Student: The target is an acetyltransferase from an unclassified Marinomonas: MREIEKNSPYLDEVECLFQSEWSDFQLNNDYNQSSNFPAVIVATLDNELVGGLAFSRFKEPNREAEVIWINAVFVKPEQRGKGLAKDLIRAGVNKACLFKQAYLYAYTNVPQLYQDIGWDEVDTESEPNHKVMSIKMYAD

The starting minibinder is: MRFYIYDIDSDGTLSFDRVEDGDEDWYLADPEAAQELLREYGITTPTDEDAERIFEENPDAFEREKER

Co-folded model of the target and the binder:
């Protein structure tokens, strides 16, 4: 297997950024093994990495089949309140549309962030302070 | 303030977008066009200066997307 761009400075840095919030964070194995999995999305300001979004594959709510979810969204504290997390999520929706699933999901402790940009709460069992959010990928 | 959004696939495929903070100027590249431009410029990992130069020199490759 050829290794192309797996050691990109942005990939290593964004993984470290996620690990600052989730110390056991690792990029999903599907990302590392296949181009048939959504890209890691990073955001920069003046060449400084300031945020990122990563996907995972996980069971669709109330079903056995696995679909793509937003797994991690993180913005450095000093860059929060500027709409960057919403920008990352919108970029994630655009990327996920290429993978032909009806809904994109996220499991989040900040459901209002997602609601503000058109996501809906899924009625399912969740831990306290967390919600499953979804957005349609295709209307028809 | 301008943020740059980069997509990084596991095979090294890369695209980029520009977003103005507090504005509706969200400029999207066709992923294939962005990759071709990076190749033409000889760039594998763009800096923000690289991305802005490509944007300024190739406006037809980027389309403004209205916020919904």
């Amino acid at each position: 297997m050829r290794e192309i761009e797996k050691n990109s400075p942005y990939l290593d840095e964004v993984e470290c950024l996620f690990q600052s919030e989730w110390s056991d964070f690792q990029l999903n194995n599907d990302y590392n093994q296949s181009s048939n999995f959504p890209a890691v999305i990073v955001a920069t300001l003046d060449n400084e990495l300031v945020g990122g979004l990563a996907f995972s594959r996980f069971k669709e709510p109330n079903r056995e089949a696995e679909v793509i979810w937003i797994n991690a969204v993180f913005v450095k504290p000093e860059q929060r309140g500027k709409g960057l997390a919403k920008d990352l999520i919108r970029a994630g929706v655009n990327k996920a549309c290429l993978f032909k699933q009806a809904y994109l999901y996220a499991y989040t402790n900040v459901p209002q962030l997602y609601q503000d940009i058109g996501w809906d709460e899924v009625d399912t069992e969740s831990e306290p302070n967390h919600k499953v959010m979804s957005i349609k990928m295709y209307a028809d | 303030m301008r943020f740059y959004i980069y997509d990084i696939d596991s095979d090294g495929t890369l695209s980029f977008d520009r977003v103005e903070d507090g504005d509706e100027d969200w400029y999207l590249a066709d992923p294939e066009a962005a990759q071709e431009l990076l190749r033409e410029y000889g760039i594998t990992t763009p800096t923000d200066e690289d991305a802005e130069r490509i944007f300024e020199e190739n406006p037809d490759a980027f389309e403004r997307e209205k916020e919904r």

Tutor: All structures and outcomes here are computed predictions, untested by experiment.

Student: Is the I5T+L28G+T44N mutant worse at binding than the starting design?

Tutor: Yes, it is predicted to be far worse, with no reliable placement on the target. Binder Ile5 and Leu28 only graze the target, and binder Thr44 has no steady contact. Losing two hydrophobic strand residues may unsettle the binder's own fold.

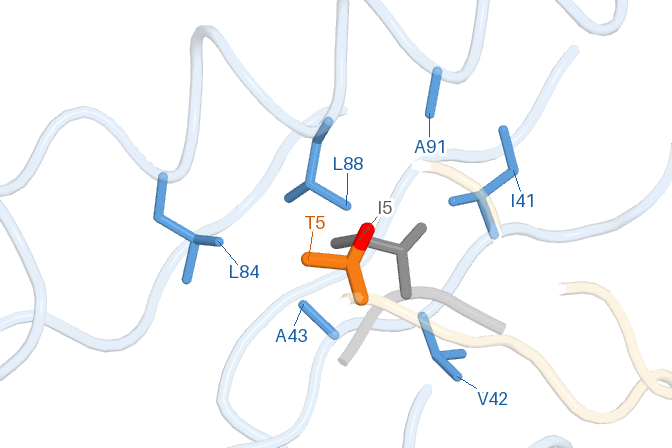
I5T overlaid on the earlier pose, with the old side chain gray, the new one orange and target residues, including Ile41, Ala43 and Leu84, blue. In every panel, a dashed line is a polar contact in that particular model; a bond that most other predictions lack is treated as absent in the text.

Student: Would S10P+R18M+T45L be a gain or a loss for binding?

Tutor: A predicted gain, making this the reference, the design that later mutants build on. Binder Ser10 hydrogen-bonds to the backbone of target Tyr31 and Ser34; proline packs against both and Phe37, perhaps also stiffening its loop. Binder Met18 gains contact with target Asp87, and position 45 moves from target Tyr10 to Pro9. No single substitution can be credited.

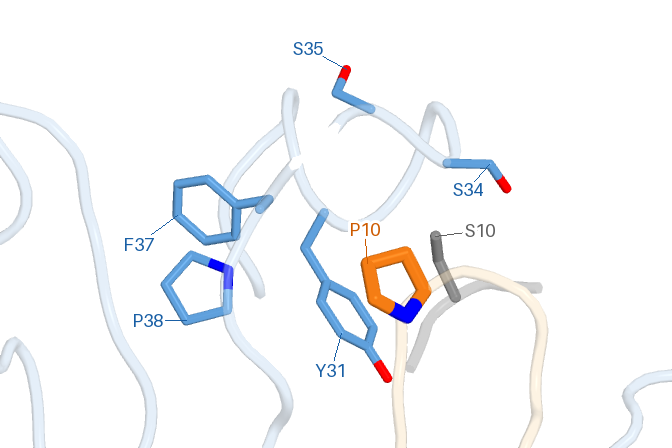
S10P beside target Tyr31, Ser34 and Phe37.

Student: Would ordering L14F+T47Y+E65N give me a better binder?

Tutor: No, a much worse one is expected, without a dependable pose. Binder Leu14 rests on target Tyr10, Thr47 skims target Asn47, and Glu65 pairs with target Arg90. The rings may crowd the interface, and neutral asparagine cannot keep the salt bridge.

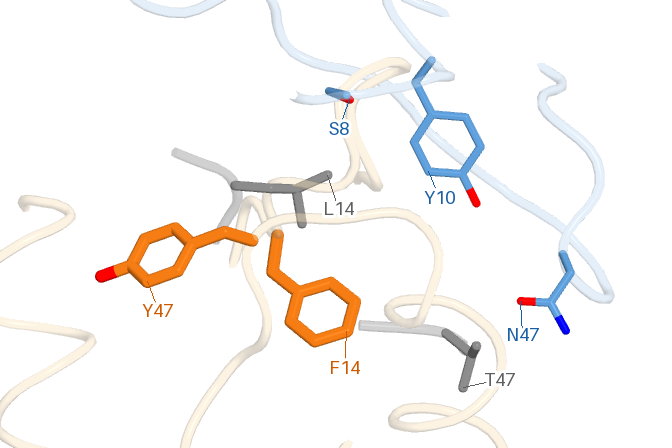
L14F+T47Y overlaid on the earlier pose, near target Ser8, Tyr10 and Asn47.

Student: Assess whether F3I+E67D damages binding.

Tutor: It does; predicted binding suffers badly, and the placement becomes uncertain. Binder Phe3 lies against target Leu45, Val50, Lys82 and Leu84, while binder Glu67 has no lasting partner. Isoleucine is still hydrophobic, so the contacts hardly explain this.

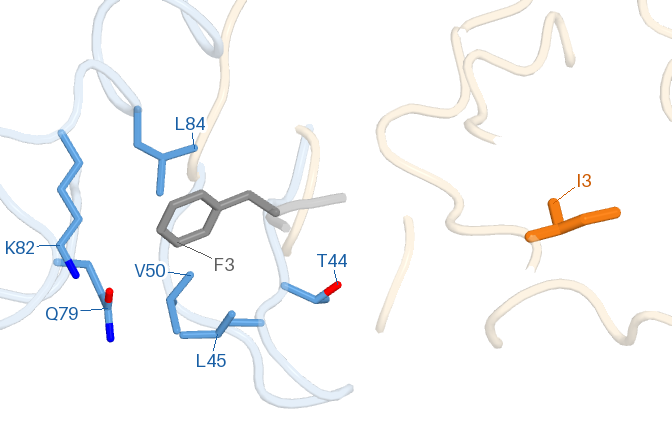
F3I overlaid on the earlier pose, near target Leu45, Val50 and Leu84.

Student: What consequence does R2L+P10M+E20Y have for binding?

Tutor: Modelled binding becomes much weaker, with no convincing complex. Binder Arg2 is peripheral, and Glu20 sits by target Asp87. Flexible methionine may lose the fit of binder Pro10 against target Tyr31, Ser34 and Phe37.

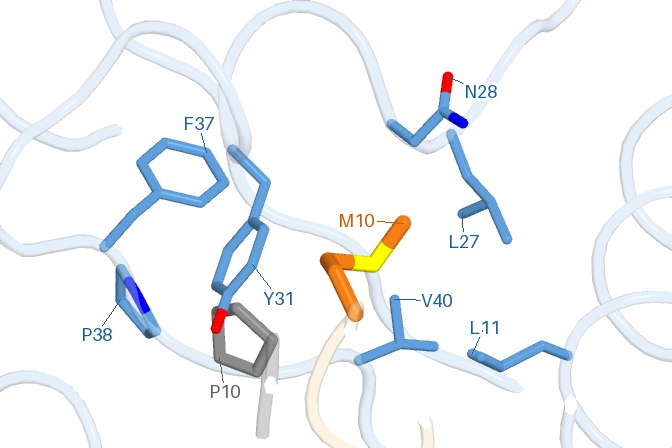
P10M near target Tyr31 and Phe37.

Student: Does P10L+D11S+M18W weaken or strengthen binding?

Tutor: It greatly weakens predicted binding, and the binder shifts. Its Leu10 loses proline's contacts and only brushes target Lys6, Trp18 leaves target Asp87, and position 11 remains unengaged. Backbone hydrogen bonds from binder Ile8 and Asp9 to target Tyr31 also vanish, suggesting a displaced loop.

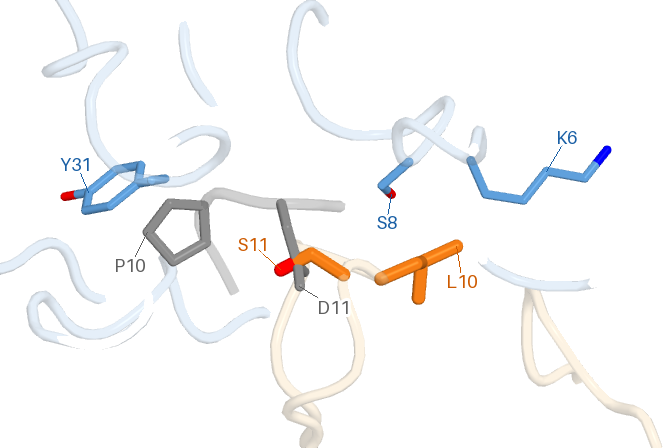
P10L+D11S near target Lys6, Ser8 and Tyr31, with the old binder overlaid on the new pose.

Student: Is Y4L+L45F+T47E worse at binding than the reference?

Tutor: Yes, far worse in the prediction, which settles on no pose. Binder Tyr4 pairs with target Thr44 through its backbone, as leucine could too. Binder Leu45 touches target Pro9, and Thr47 hardly reaches the target. The cause is unclear.

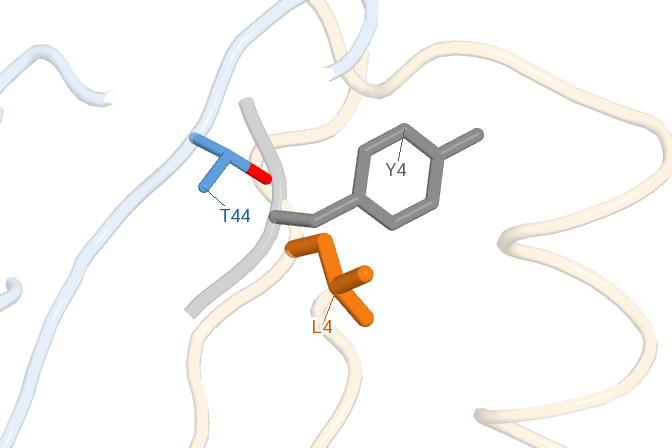
Y4L beside target Thr44.

Student: Would I8L+L28I be a gain or a loss?

Tutor: A large predicted loss, leaving the docking uncertain. Binder Ile8 nestles against target Ser8, Tyr10 and Leu11, while binder Leu28 has no steady contact. Both substitutions merely move a side-chain branch, and the contacts don't explain the drop.

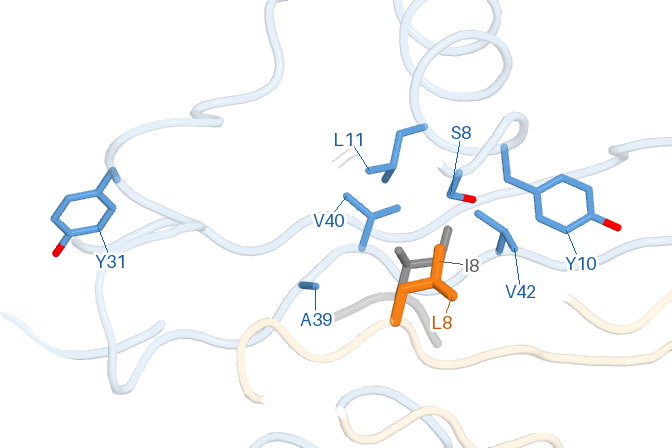
I8L among target Ser8, Tyr10 and Leu11.

Student: Would ordering I5V+D11Y+D48I give me a better binder?

Tutor: No, a far worse one is predicted, with no trustworthy pose. Binder Asp48 hydrogen-bonds to target Thr44 and the backbone of target Asp46 and Asn47, which an isoleucine side chain cannot do. Shortening binder Ile5 may also loosen packing against target Ala43 and Asp87.

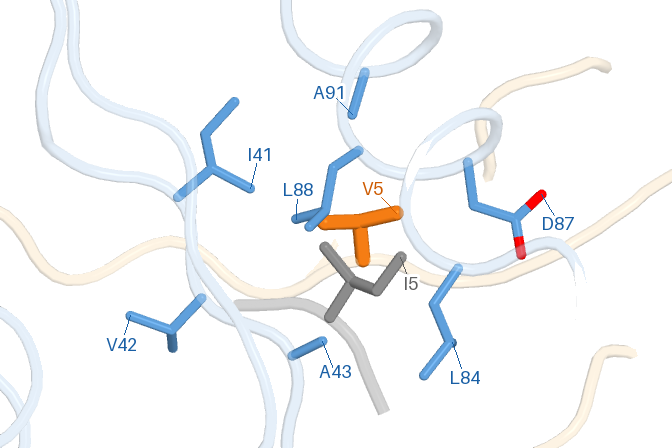
I5V near target Ala43 and Asp87.

Student: Assess whether D7L+D17H+E20R damages binding.

Tutor: It doesn't; predicted binding improves, and this becomes the reference. Binder Glu20 faces a like charge in target Asp87; arginine forms a salt bridge there and hydrogen-bonds to the backbone of target Gly83. Binder Leu7 trades a salt bridge with target Lys95 for hydrophobic contact with target Ile41, and binder His17 settles against target Ala91. Each could contribute.

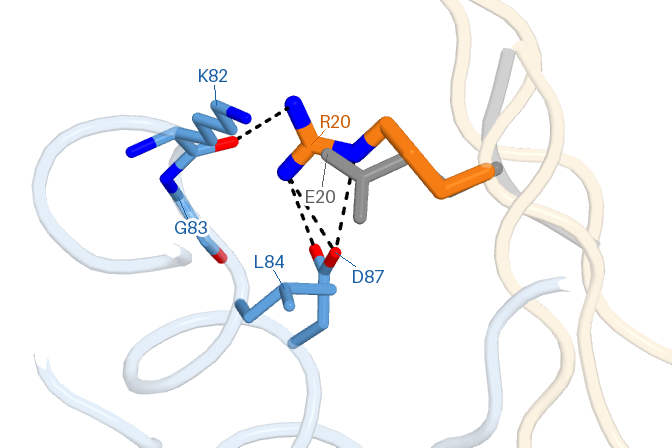
E20R beside target Gly83 and Asp87.

Student: What consequence does I8V+M18L+E49F have?

Tutor: Computed binding becomes much weaker, with no clear placement. Phenylalanine cannot reproduce binder Glu49's hydrogen bond to target Asn47. Binder Ile8's packing against target Tyr10, Leu11 and Val42, and Met18's against target Asp87, may also change, so blame is hard to assign.

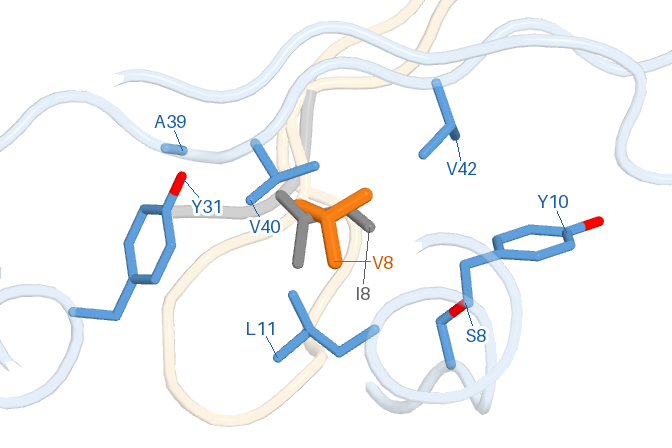
I8V near target Tyr10, Leu11 and Val42.

Student: Does F3V+Y6D+D48A weaken or strengthen binding?

Tutor: It sharply weakens predicted binding, and no credible pose remains. Aspartate puts a charge where binder Tyr6 covers target Val42 and Thr44. Alanine removes binder Asp48's side-chain hydrogen bonds, and valine offers less surface to target Leu45 and Leu84.

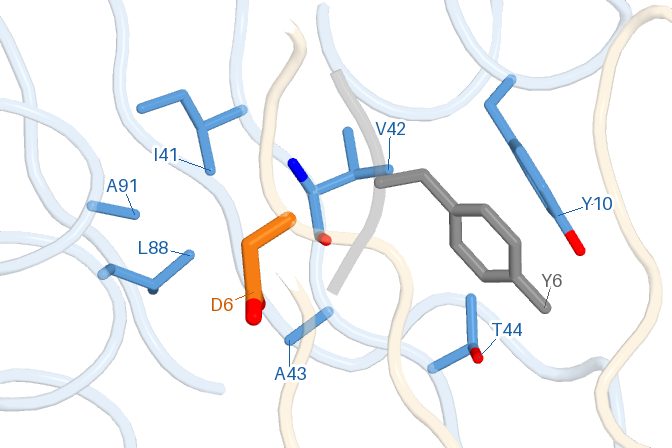
Y6D overlaid on the earlier pose, near target Val42 and Thr44.

Student: Is R20Y+L45Y+D48N worse at binding than the reference?

Tutor: Yes, it is predicted to be much worse. Binder Tyr20 loses arginine's links to target Gly83 and Asp87. Binder Asn48 still bonds to target Thr44, but its side chain releases the backbone of target Asp46 and Asn47. These losses apparently outweigh binder Tyr45's new packing against target Asn7, Ser8 and Pro9.

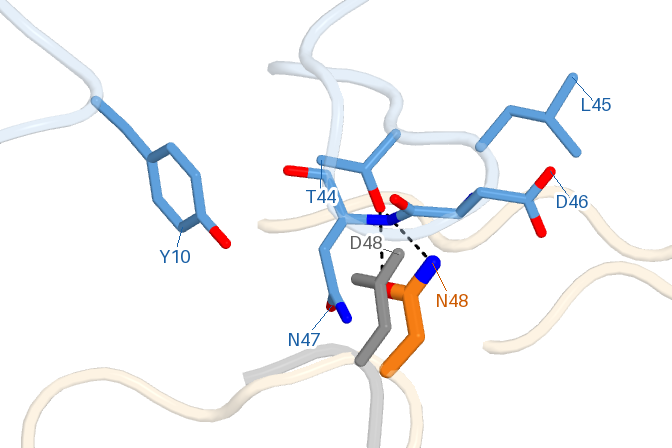
D48N beside target Thr44, Asp46 and Asn47.

Student: Would F3I+I8V be a gain or a loss?

Tutor: A predicted gain, and the new reference. Binder Ile3 keeps target Leu45 and Leu84 but gives up Val50 and Gln79. Binder Val8 exchanges packing against target Tyr10 for Val40 and retains its backbone bonds. Binder Ile5 and Leu7 gain contacts, so smaller side chains may seat the strand better. Both substitutions appear in earlier losing mutants, so context matters.

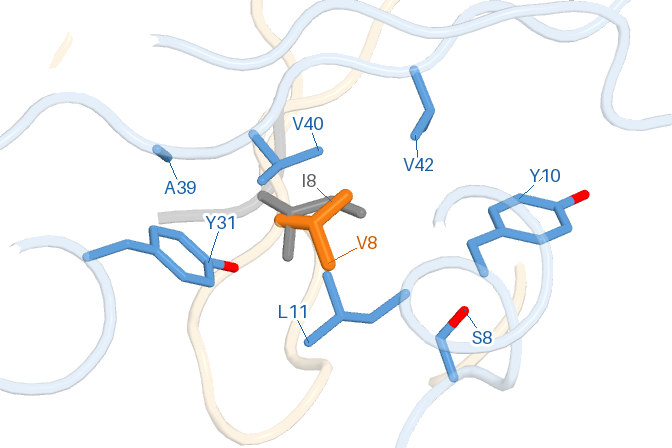
I8V among target Leu11, Val40 and Val42.

Student: Would ordering V8L+Y27E give me a better binder?

Tutor: No, a much worse one is expected. Binder Leu8 additionally reaches target Tyr10 and Val14, but binder Ile5, Tyr6 and Leu7 each lose some packing. Binder position 27 has no steady contact either way, so any effect there is probably indirect.

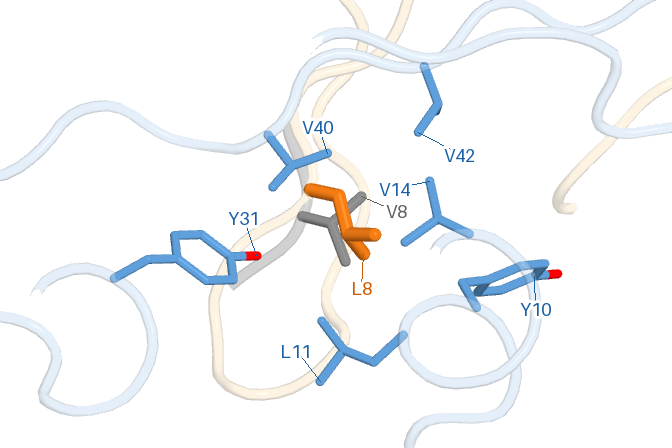
V8L near target Tyr10, Leu11 and Val14.

Student: Assess whether V8L+L14P+A33R damages binding.

Tutor: It does; modelled binding suffers greatly. Target Tyr31 loses its hydrogen bond to binder position 8 and its packing with binder Pro10. Binder Pro14 keeps target Tyr10 but not Ser8 and, lacking an amide hydrogen, may disrupt its strand. Binder Arg33 has no target partner.

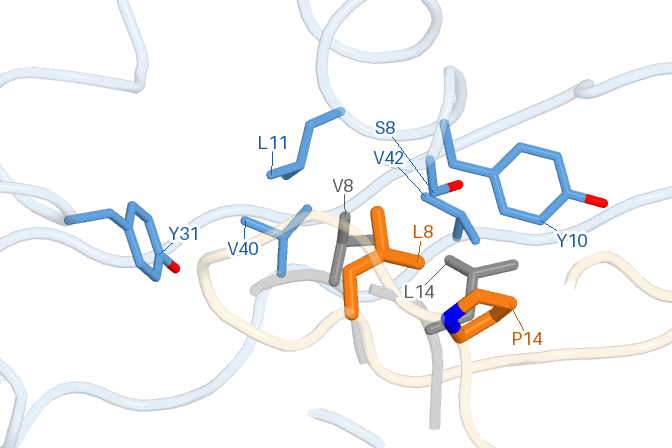
V8L+L14P near target Ser8, Tyr10 and Tyr31.

Student: What consequence does V8L+L14P+L45Y have?

Tutor: Predicted binding becomes far weaker, and the pose moves. Binder Leu8 again lacks the bond to target Tyr31, Pro14 only grazes target Ser8, and position 45 leaves target Pro9 and Tyr10 for Lys6 and Ser8. Proline in the strand remains a suspect.

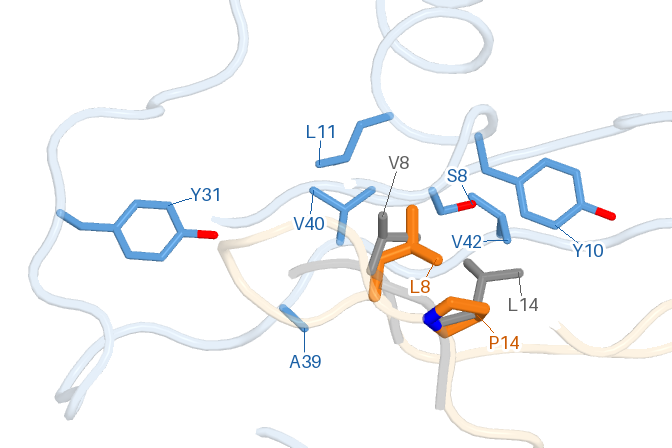
V8L+L14P beside target Ser8, Tyr10 and Val40.

Student: Does L14A+R20V weaken or strengthen binding?

Tutor: It severely weakens predicted binding, leaving no dependable complex. Alanine probably cannot match binder Leu14's reach to target Ser8 and Tyr10, and valine cannot form binder Arg20's salt bridge with target Asp87.

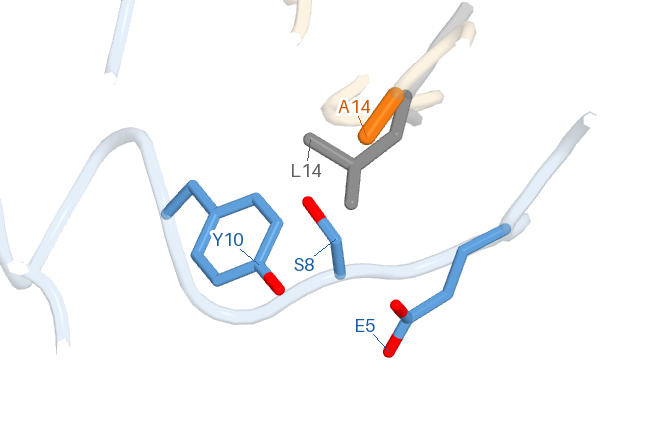
L14A near target Ser8 and Tyr10.

Student: Is V8L+E65S worse at binding than the reference?

Tutor: No, it is predicted to be about equivalent, so the reference stays. Binder Leu8 keeps both backbone bonds and adds target Tyr10, while binder Ser65 drops a hydrogen bond to target Asn94. This suggests that the earlier losses with leucine depend on its accompanying substitutions.

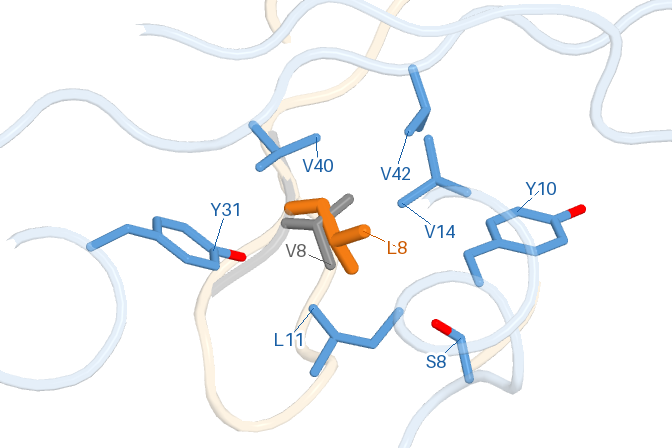
V8L among target Tyr10, Tyr31 and Val40.

Student: Which design is best overall?

Tutor: The one carrying S10P+R18M+T45L, D7L+D17H+E20R and F3I+I8V, predicted to bind far better than the start, with a confidently modelled interface: MRIYIYLVDPDGTLSFHMVRDGDEDWYLADPEAAQELLREYGITLPTDEDAERIFEENPDAFEREKER

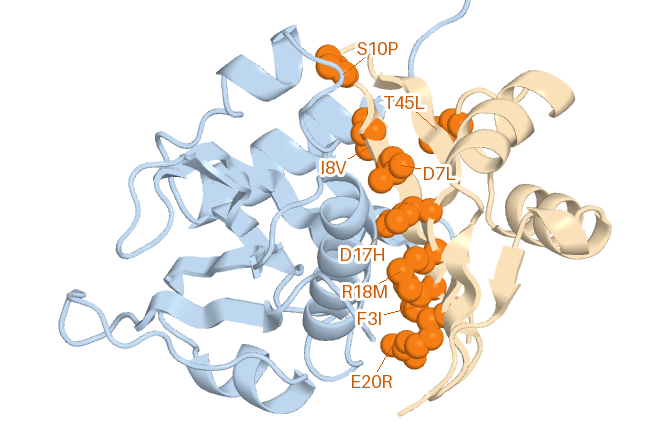
The final complex, with the target pale blue, the binder pale orange and side chains that differ from the start as orange spheres.

Student: What does this target want from a binder?

Tutor: The predictions favor a strand whose positions 4, 6 and 8 pair with the backbone of target Thr44, Val42 and Val40. It carries hydrophobic side chains: Ile3 against target Leu45 and Leu84, Ile5 against target Ala43, Tyr6 over target Val42, Leu7 against target Ile41, and valine or possibly leucine at 8 against target Leu11.

Around it, they favor binder Pro10 on target Tyr31, Leu14 and Leu45 by target Tyr10, His17 and Met18 by target Ala91, positive Arg20 opposite target Asp87, and Asp48 accepting hydrogen bonds from the backbone of target Asp46 and Asn47.

They disfavor replacing binder Pro10, Leu14, Arg20 or Asp48, or putting aspartate at 6. Since every mutant combines substitutions, these preferences remain inferences.